Student: The target is Shufflon protein B from Salmonella enterica, possibly just one domain of it: MCQSGIWQNVGAGNIQVVSVTAEAWRFPSTTAWCPAGKKVTGGGANCFTPGGSIWLVHSTPAGDNGWVATCDTTQNQYATIIVHALCL

The starting binder is an antibody Fv, numbered sequentially along each chain: VH: DVQLQESGPSLVKPSQTLSLTCSVTGDFVAHFYWSWIRKFPGNRLEYMGYVKFNGDTVYNPSLKSRISITRDTSKNQYYLDLNSVTTEDTATYYCANLHLEYWGQGTLVTVSA VL: DIVLTQSPATLSVTPGNSVSLSCRASQSIGKAVHWYQQKSHESPRLLIKAVSILQSGIPSRFSGSGSGTDFTLSINSVETEDFGMYFCQQADPDPSTFGGGTKLEIK

Computed backbone of the complex, before any changes:
């Protein structure tokens, strides 16, 4: 946000990233929750599996204070997700 | 913490539809996959099926003509309907997440005239 | 359907001794094999997933192994809290199936 021609530190300097990992057979999914008093402003996820194709099937805010995501694979295999919530 | 709780009738008459509700707290039904499992007298477990985050279902073929799993994401609930029940459907019914990490407490349903 | 045969059906053991519980599949399967404990009046509790991955909060005296058709749950130095039913599950291929269970009881 810019006020008076000089950039002001309005919330941007306090962004905290919370990251949560989950592993599952085929459909890893989890929620990264913001700490008390903070709201989610963005998020994302990484999907990976050692032996096959994997993709993100959804990635969305969980209420106003978390981020949830899920990976899928076409093969029944063990897979990992890391979900990131950007909290302010 | 994710918590699951089954609810519904404990007694159902033969030929009727068995209908159960699973209420979920601590996470969103809309974003995950959810299962129904039952345990017969004599300790035999049966995986009945699951519902995906988009509402699609996968059913045990032995039940496919009789089973329906649905959800209401606004209530954070998902449901089991089992049609045309007989006394062989007497069991303890459990809701759980897809990977069976979180289980409800179970509810005994008796099918009897 | 994959049939999982658990043996023995009942295993009597003195606390402090070690035991192994068998789960045999009707055909060769992959590593989507999971183990559950169920005590009286409780819901099943996941112990081990994917053959050998011990779940958080489960004592290290539990371990799993196996491949192909033969899978084993081992309990070193059985404690009184370990008595109850044990089930194996295969989760690939569909439909998922469970073994008939092994009852672990005090000798």
């Amino acid at each position: 946000m810019c006020q008076s021609g000089i950039w002001q530190n309005v919330g941007a300097g306090n962004i905290q990233v919370v990251s949560v990992t989950a592993e599952a057979w085929r459909f890893p999914s989890t929620t990264a929750w913001c700490p008390a008093g903070k709201k989610v402003t963005g998020g994302g996820a990484n999907c990976f599996t050692p032996g096959g194709s994997i993709w993100l099937v959804h990635s969305t805010p969980a209420g106003d204070n978390g981020w949830v995501a899920t990976c899928d694979t076409t093969q029944n295999q063990y897979a990992t997700i890391i979900v990131h919530a950007l909290c302010l | 913490d994710v918590q699951l709780q089954e609810s519904g009738p404990s007694l159902v008459k033969p030929s009727q539809t068995l209908s159960l509700t699973c209420s979920v707290t601590g996470d969103f039904v809309a974003h995950f996959y959810w299962s129904w499992i039952r345990k017969f007298p004599g300790n035999r477990l049966e995986y009945m099926g699951y519902v995906k985050f988009n509402g699609d279902t996968v059913y045990n073929p032995s039940l496919k003509s009789r089973i329906s799993i649905t959800r209401d994401t606004s209530k954070n609930q998902y449901y089991l309907d089992l049609n045309s029940v007989t006394t062989e459907d007497t069991a303890t019914y459990y809701c759980a997440n897809l990977h069976l990490e979180y289980w409800g407490q179970g509810t005994l349903v008796t099918v009897s005239a | 359907d994959i049939v999982l045969t658990q043996s023995p059906a009942t295993l009597s053991v003195t606390p402090g001794n070690s035991v192994s519980l068998s789960c045999r599949a009707s055909q060769s399967i992959g590593k989507a094999v999971h183990w559950y404990q169920q005590k009286s009046h409780e819901s099943p509790r996941l112990l081990i997933k994917a053959v050998s991955i011990l779940q958080s909060g489960i004592p290290s005296r539990f371990s799993g192994s196996g491949s192909g058709t033969d899978f084993t749950l081992s309990i070193n130095s059985v404690e009184t809290e370990d008595f109850g039913m044990y089930f194996c599950q295969q989760a690939d291929p569909d439909p998922s199936t469970f073994g008939g269970g092994t009852k672990l009881e005090i000798k």

How does it sit on the target?

Tutor: The model cannot place it with confidence. Every structure and outcome here comes from structure prediction, and no binding has been measured. I'll mark binder residues VH or VL; residues without a chain label are the target's.

Student: The first mutant carries VH L98V and VL H34M. How does it fare?

Tutor: It is superior by the score and becomes the incumbent. A pose emerges in which VH V98, in CDR-H3, grazes target F27, while VL M34, in CDR-L1, makes no consistent contact. The smaller valine may leave room for the target's ring, but these sparse contacts explain little.

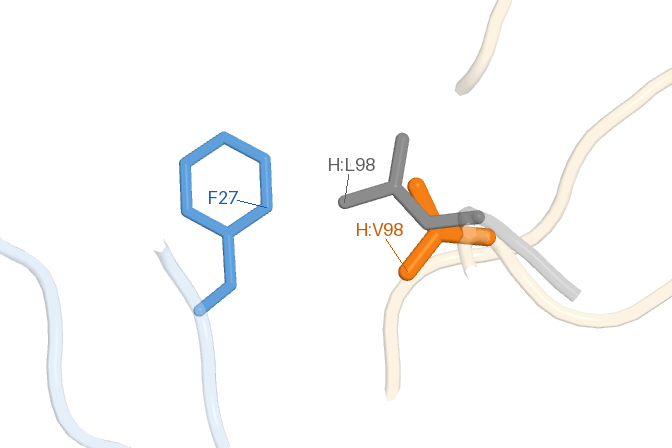
VH L98V beside target F27, with the old side chain gray, the new one orange and target residues blue. Each close-up shows one of several predicted models, with close polar atoms joined by dashes; only those that persist from model to model count as bonds in the text.

Student: What about VH G26S and Y50D with VL K31R and D92P?

Tutor: The predicted effect is strongly negative, and the pose becomes uncertain. In the incumbent, VH Y50 in CDR-H2 rests on target F27, and VL D92 in CDR-L3 lies against W25 and N76, hydrogen-bonding to the latter. VH G26 and VL K31 only brush W33 and W25, respectively. Putting a charge beside F27 or removing the bond to N76 could each be costly.

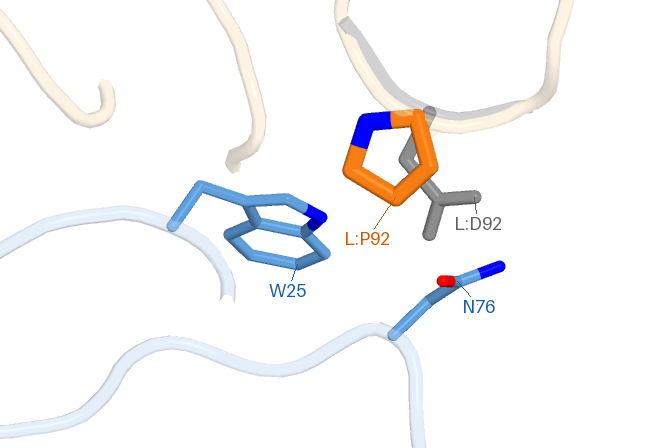
VL D92P near target W25 and N76, with the mutant laid onto the earlier design's pose.

Student: And VH F32R with VH F53W?

Tutor: This mutant is far superior by the score, so both substitutions stay. In CDR-H1, VH F32 lies against target S29, T30 and V68; arginine instead hydrogen-bonds to S29 and T31 while resting on T30. In CDR-H2, VH F53 covers V57 and H58; tryptophan keeps H58 and hydrogen-bonds to the V57 backbone. Both add donors that phenylalanine lacks, plausibly suiting these polar groups. VH H31 loses its bonds to H58, while VH F28 shifts from A62 to W33 and VL M34 reaches W25.

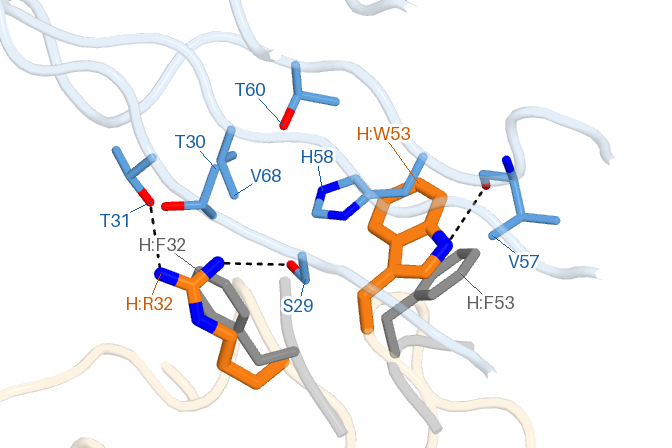
VH F32R and F53W with target S29, T30, T31, V57 and H58.

Student: How do VH F28L and VH Y33F do?

Tutor: They are inferior by the score. In CDR-H1, VH F28 leans on target W33, a contact leucine does not hold. VH F33 keeps the tyrosine's contact with F27 and adds T70. Losing the pairing of aromatic rings at W33 may be the cost, though the missing tyrosine hydroxyl could also matter.

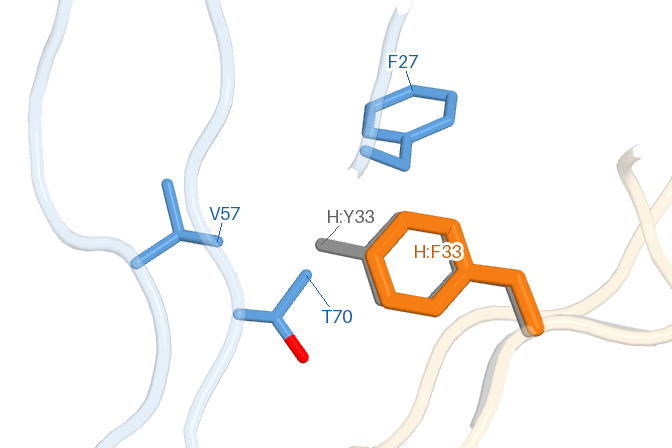
VH Y33F with target F27, V57 and T70.

Student: What happens with VH W53F and VH H99N?

Tutor: The predicted effect is negative, and large. VH F53 touches target V57 and H58 but cannot make tryptophan's backbone hydrogen bond. In CDR-H3, VH H99 sits against A24 and F27 and bonds to the backbones of R26 and F27; asparagine keeps only the A24 contact and the F27 bond. VH F28 also slides off W33. Both smaller side chains give something up, so either could be responsible.

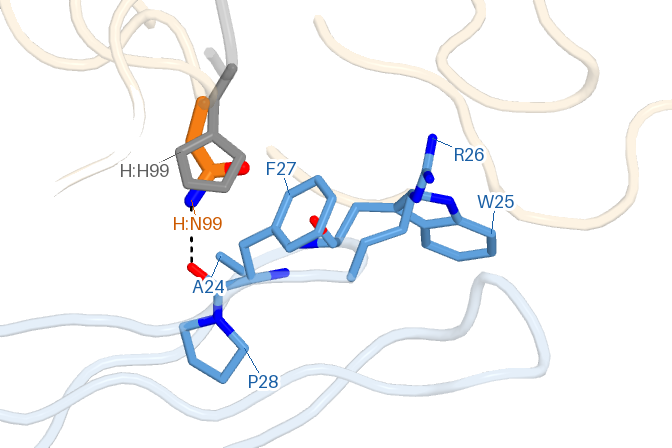
VH H99N with target A24, W25, R26 and F27.

Student: Next comes VH Y33R with VL I53P.

Tutor: That pair is inferior by the score. Arginine still touches target F27, as tyrosine does, but proline in CDR-L2 gives up isoleucine's contact with Y78. Despite some new hydrogen bonds elsewhere, VH W53 loses its bond to V57. A charge beside F27 and a constrained CDR-L2 backbone are both possible causes.

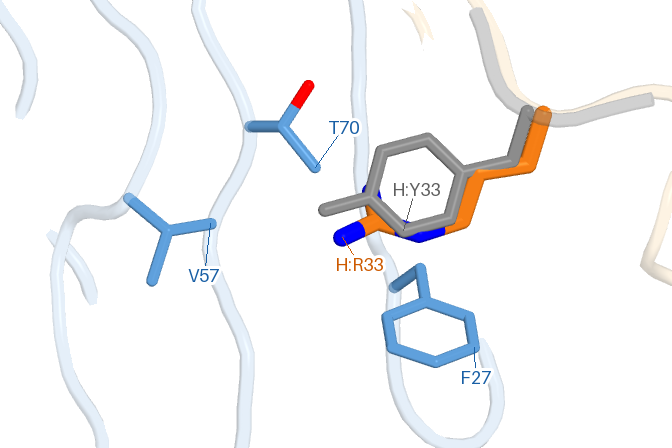
VH Y33R with target F27, V57 and T70.

Student: And VH Y33I with VL A32M?

Tutor: The predicted effect is negative. Isoleucine preserves the contact with target F27. In CDR-L1, VL A32 touches W25, and the longer methionine reaches N76 and Q77 too. VH W53 gains packing but loses its bond to V57. Methionine may nudge the pose, though the contacts offer no clear explanation.

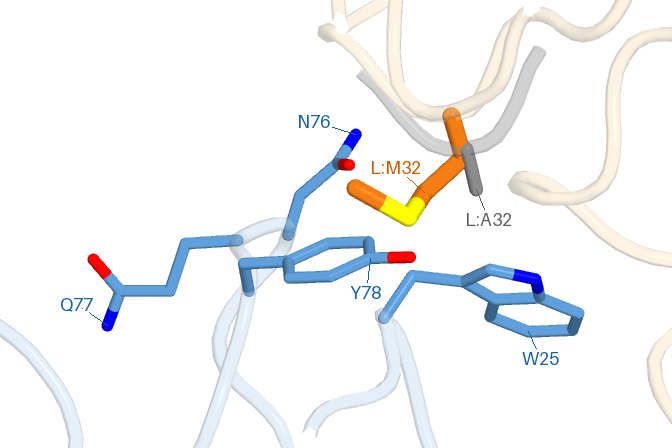
VL A32M with target W25, N76, Q77 and Y78.

Student: What of VH H99N with VL P95G?

Tutor: By the score it is superior, giving a new incumbent. VH N99 trades histidine's contacts with target A24, R26 and F27 for packing against W25 and a bond to its backbone. VH Y33 gains a hydrogen bond to D72. VL position 95 has no stable contact either way, but glycine may loosen CDR-L3. Since asparagine is acceptable here, VH W53F looks the likelier culprit in their earlier pairing.

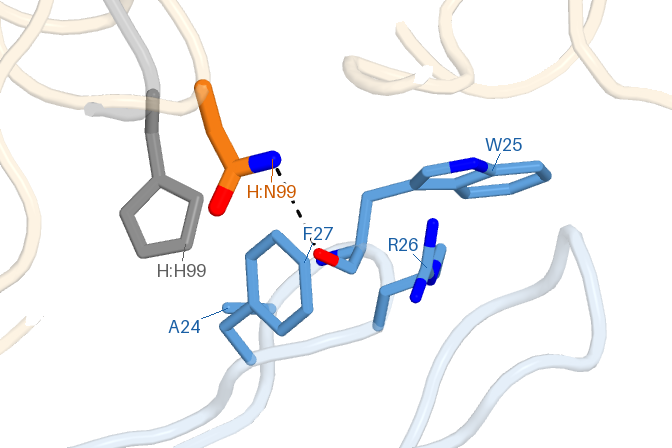
VH H99N with target A24, W25, R26 and F27.

Student: How about VH W53N with VL A32M?

Tutor: It is far inferior by the score. VH W53 covers target V57 and H58 and bonds to the V57 backbone, whereas asparagine scarcely reaches them. VL M32 touches W25 just as alanine does, and VH F28 leaves W33. The loss of the broad ring seems the likeliest cause.

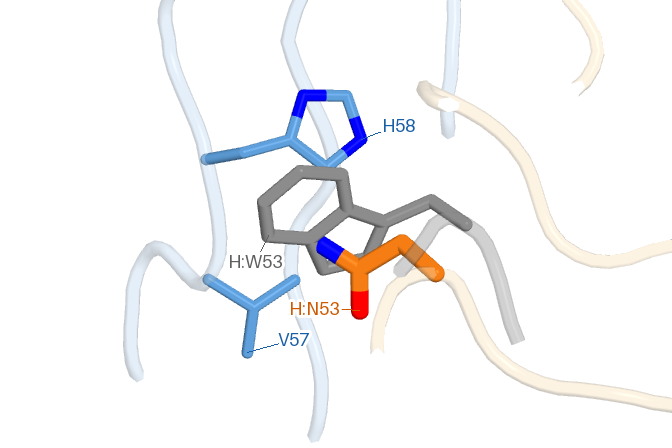
VH W53N with target V57 and H58.

Student: And VH R32E with VL D92L?

Tutor: The predicted effect is sharply negative, leaving no reliable pose. VH R32 hydrogen-bonds to target S29 and T31, and glutamate is shorter, oppositely charged and not a donor. VL D92, besides contacting N76, forms a salt bridge with R26 in the incumbent, which leucine cannot. Polar contacts on both chains are removed together.

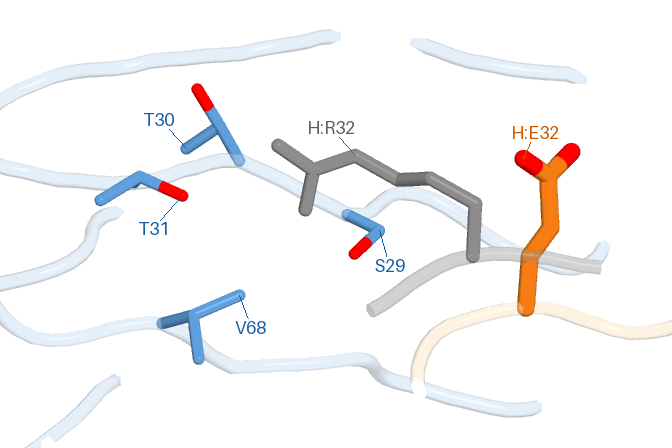
VH R32E with target S29, T30, T31 and V68.

Student: Suppose VH takes H31Y, R32G, W53Y and V98I together.

Tutor: That mutant is much inferior by the score and cannot be placed confidently. All four original residues touch the target: VH H31 at S29, A62 and V68, VH R32 at S29 through T31, VH W53 at V57 and H58, and VH V98 at F27. Glycine erases arginine's side-chain bonds and tyrosine shrinks the ring at VH 53, which are plausible but unseparated causes.

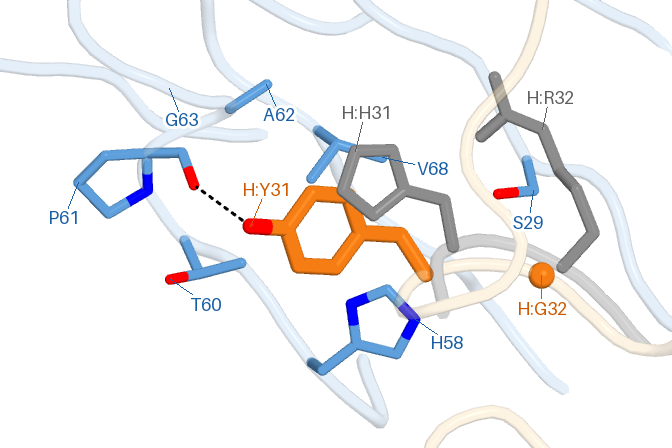
VH H31Y and R32G with target S29, H58, A62, G63 and V68.

Student: What about VH H31Y and Y33I with VL Q55D and S96T?

Tutor: Here the predicted effect is positive, and all four join the incumbent. VH Y31 loses histidine's backbone bond to target S29 but keeps A62 and V68, adds W33 and bonds to the G63 backbone, so its longer reach may suit this patch. VH I33 retains F27 while giving up T70 and D72. Neither VL position touches the target consistently. Elsewhere, VL A91 gains a backbone bond to W25, and VH W53 picks up T70 but loses its V57 bond, so that bond appears dispensable.

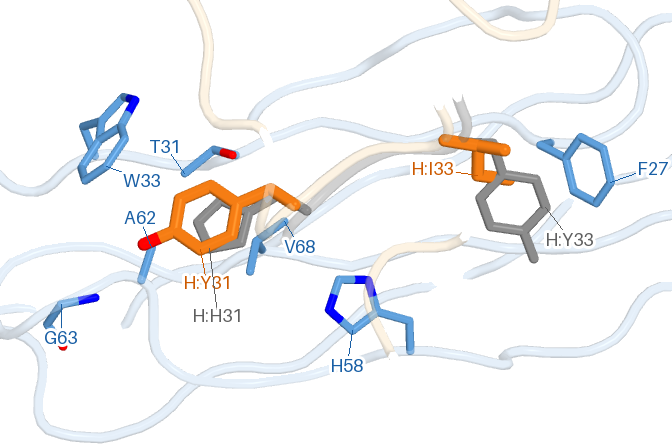
VH H31Y and Y33I with target F27, W33, A62, G63 and V68.

Student: Then VH F28M and W53Q with VL A32L and A91R?

Tutor: They are far inferior by the score, with no dependable pose. VH loses the rings that meet target W33 and the V57, H58 and T70 patch. Both VL alanines sit against W25, so leucine and arginine may crowd it.

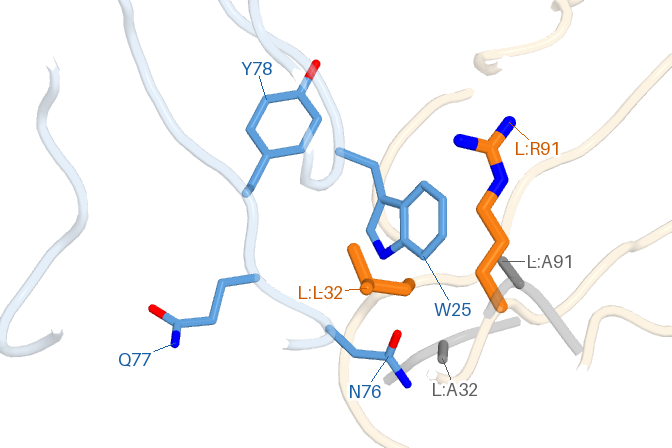
VL A32L and A91R with target W25, N76, Q77 and Y78.

Student: How do VH F28Q and N99A fare with VL P93D and D94H?

Tutor: The predicted effect is heavily negative. VH Q28 lets go of target W33, and VH A99 of W25. In CDR-L3, VL P93 nestles against W25, R26 and F27, while aspartate offers only a backbone bond to R26. VL H94 loses aspartate's salt bridge to R26. Nonpolar packing and charge pairing both suffer, and either may matter.

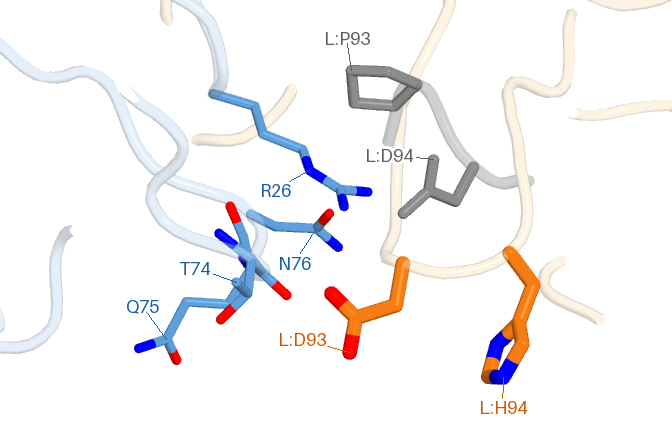
VL P93D and D94H near target R26 and N76, with the old binder laid onto the new pose.

Student: And VH W53Q with VL D92L?

Tutor: By the score, it is inferior by a wide margin. Glutamine keeps target H58 and hydrogen-bonds to T70 but loses V57. Leucine touches N76, as aspartate does, while VH Y31 slips off W33 and VL P93 off W25. A new hydrogen bond may be a poor trade for tryptophan's broad surface, though the lost charge could contribute.

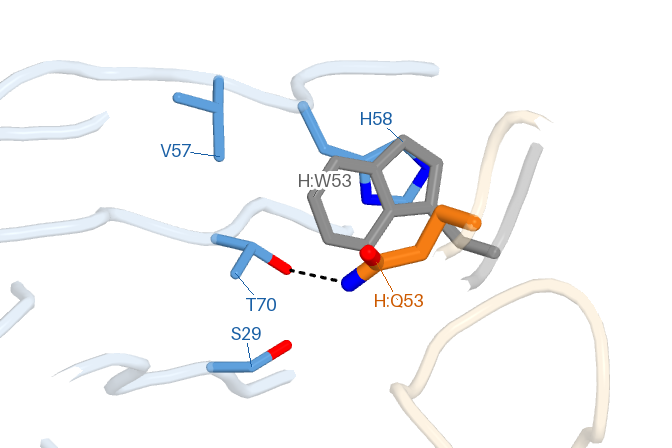
VH W53Q with target S29, V57, H58 and T70.

Student: What does VH Y31D do with VL D92Y?

Tutor: It has a large negative predicted effect. VH D31 retains only target V68, losing W33, A62 and the bond to G63; a short, charged side chain probably suits this largely nonpolar patch poorly. VL Y92 still touches N76, so its share is unclear.

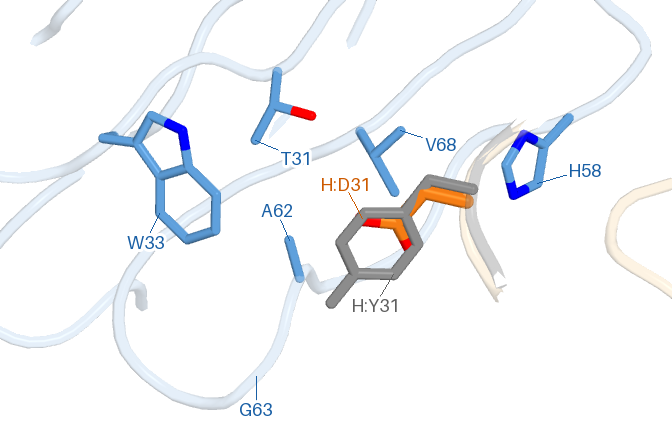
VH Y31D with target W33, A62, G63 and V68.

Student: And VH Y50F with VL D92S?

Tutor: This mutant is far inferior by the score. VH Y50 now only skims target F27, and phenylalanine has no lasting contact. Serine hardly reaches N76, which aspartate rests against. VL A32 also loses N76, and VL P93 loses W25 and R26, suggesting that the aspartate or the tyrosine hydroxyl helps position CDR-L3.

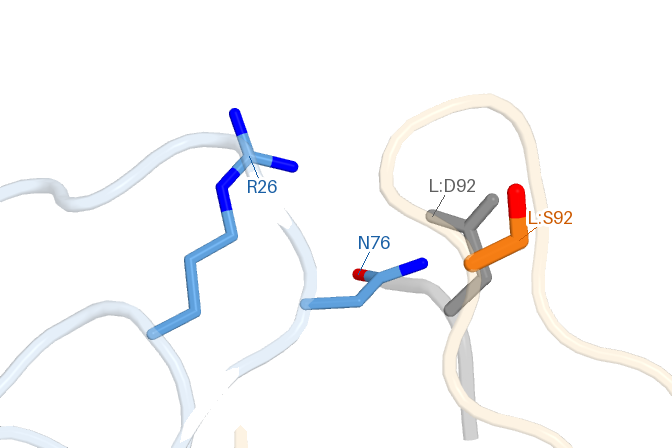
VL D92S with target R26 and N76.

Student: What about VH Y50L with VH N99F?

Tutor: The predicted effect is strongly negative. Leucine loses tyrosine's faint contact with target F27. VH F99 spreads over A24, W25 and F27 but lacks asparagine's bond to the W25 backbone, while VH V98 loses F27 and VL P93 loses W25. The ring may displace its neighbors and leave a backbone group unpaired.

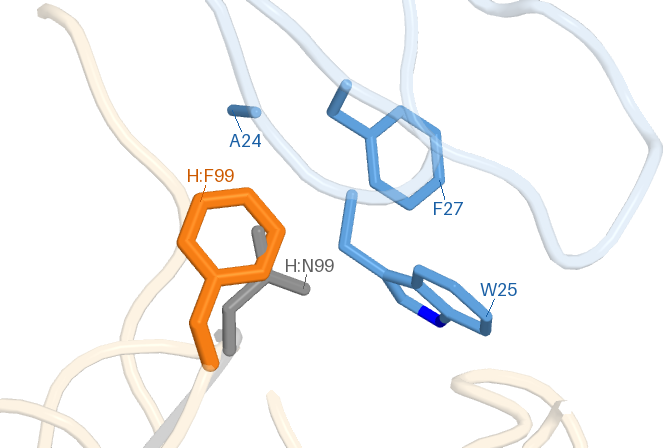
VH N99F with target A24, W25 and F27.

Student: Which design is best overall?

Tutor: The incumbent carrying VH H31Y, F32R, Y33I, F53W, L98V and H99N with VL H34M, Q55D, P95G and S96T. It is far superior to the start by the score, and its predicted interface is confident: VH: DVQLQESGPSLVKPSQTLSLTCSVTGDFVAYRIWSWIRKFPGNRLEYMGYVKWNGDTVYNPSLKSRISITRDTSKNQYYLDLNSVTTEDTATYYCANVNLEYWGQGTLVTVSA VL: DIVLTQSPATLSVTPGNSVSLSCRASQSIGKAVMWYQQKSHESPRLLIKAVSILDSGIPSRFSGSGSGTDFTLSINSVETEDFGMYFCQQADPDGTTFGGGTKLEIK

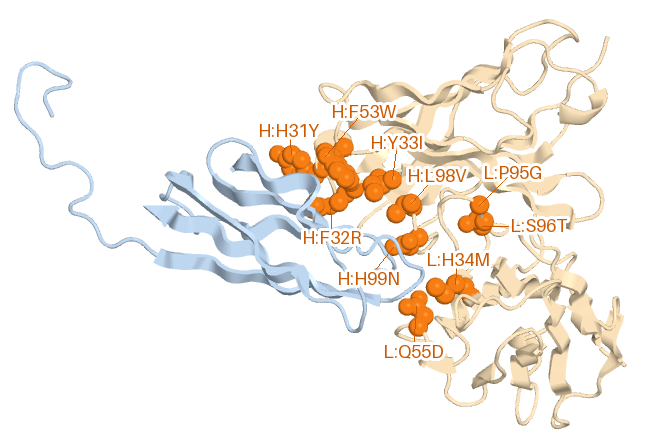
The final complex, with the target pale blue, the binder pale orange and side chains that differ from the start as orange spheres.

Student: So what does this target want from a binder?

Tutor: The substitutions come in groups, so individual roles are inferred. The predictions favor enclosing target W25 and F27 with compact, nonpolar side chains: VL A32, M34, A50, A91 and P93 around W25, and VH I33 and V98 at F27. A small polar residue, VH N99, bonds to the W25 backbone.

They also favor aromatic rings at VH F28 and Y31 for the W33 and A62 patch, and tryptophan at VH 53 across V57, H58 and T70. VH R32 supplies donors for S29 and T31, VL D94 pairs with R26, VL D92 lies against N76, and VL K49 and A50 meet Y78.

They disfavor shrinking those rings, enlarging the alanines at VL 32 and 91, or putting a bulky ring at VH 99. Every mutant replacing VH R32, VH W53, VH Y50 or VL D92 is far inferior by the score, so the predictions favor keeping all four, even though the last two make only modest contact.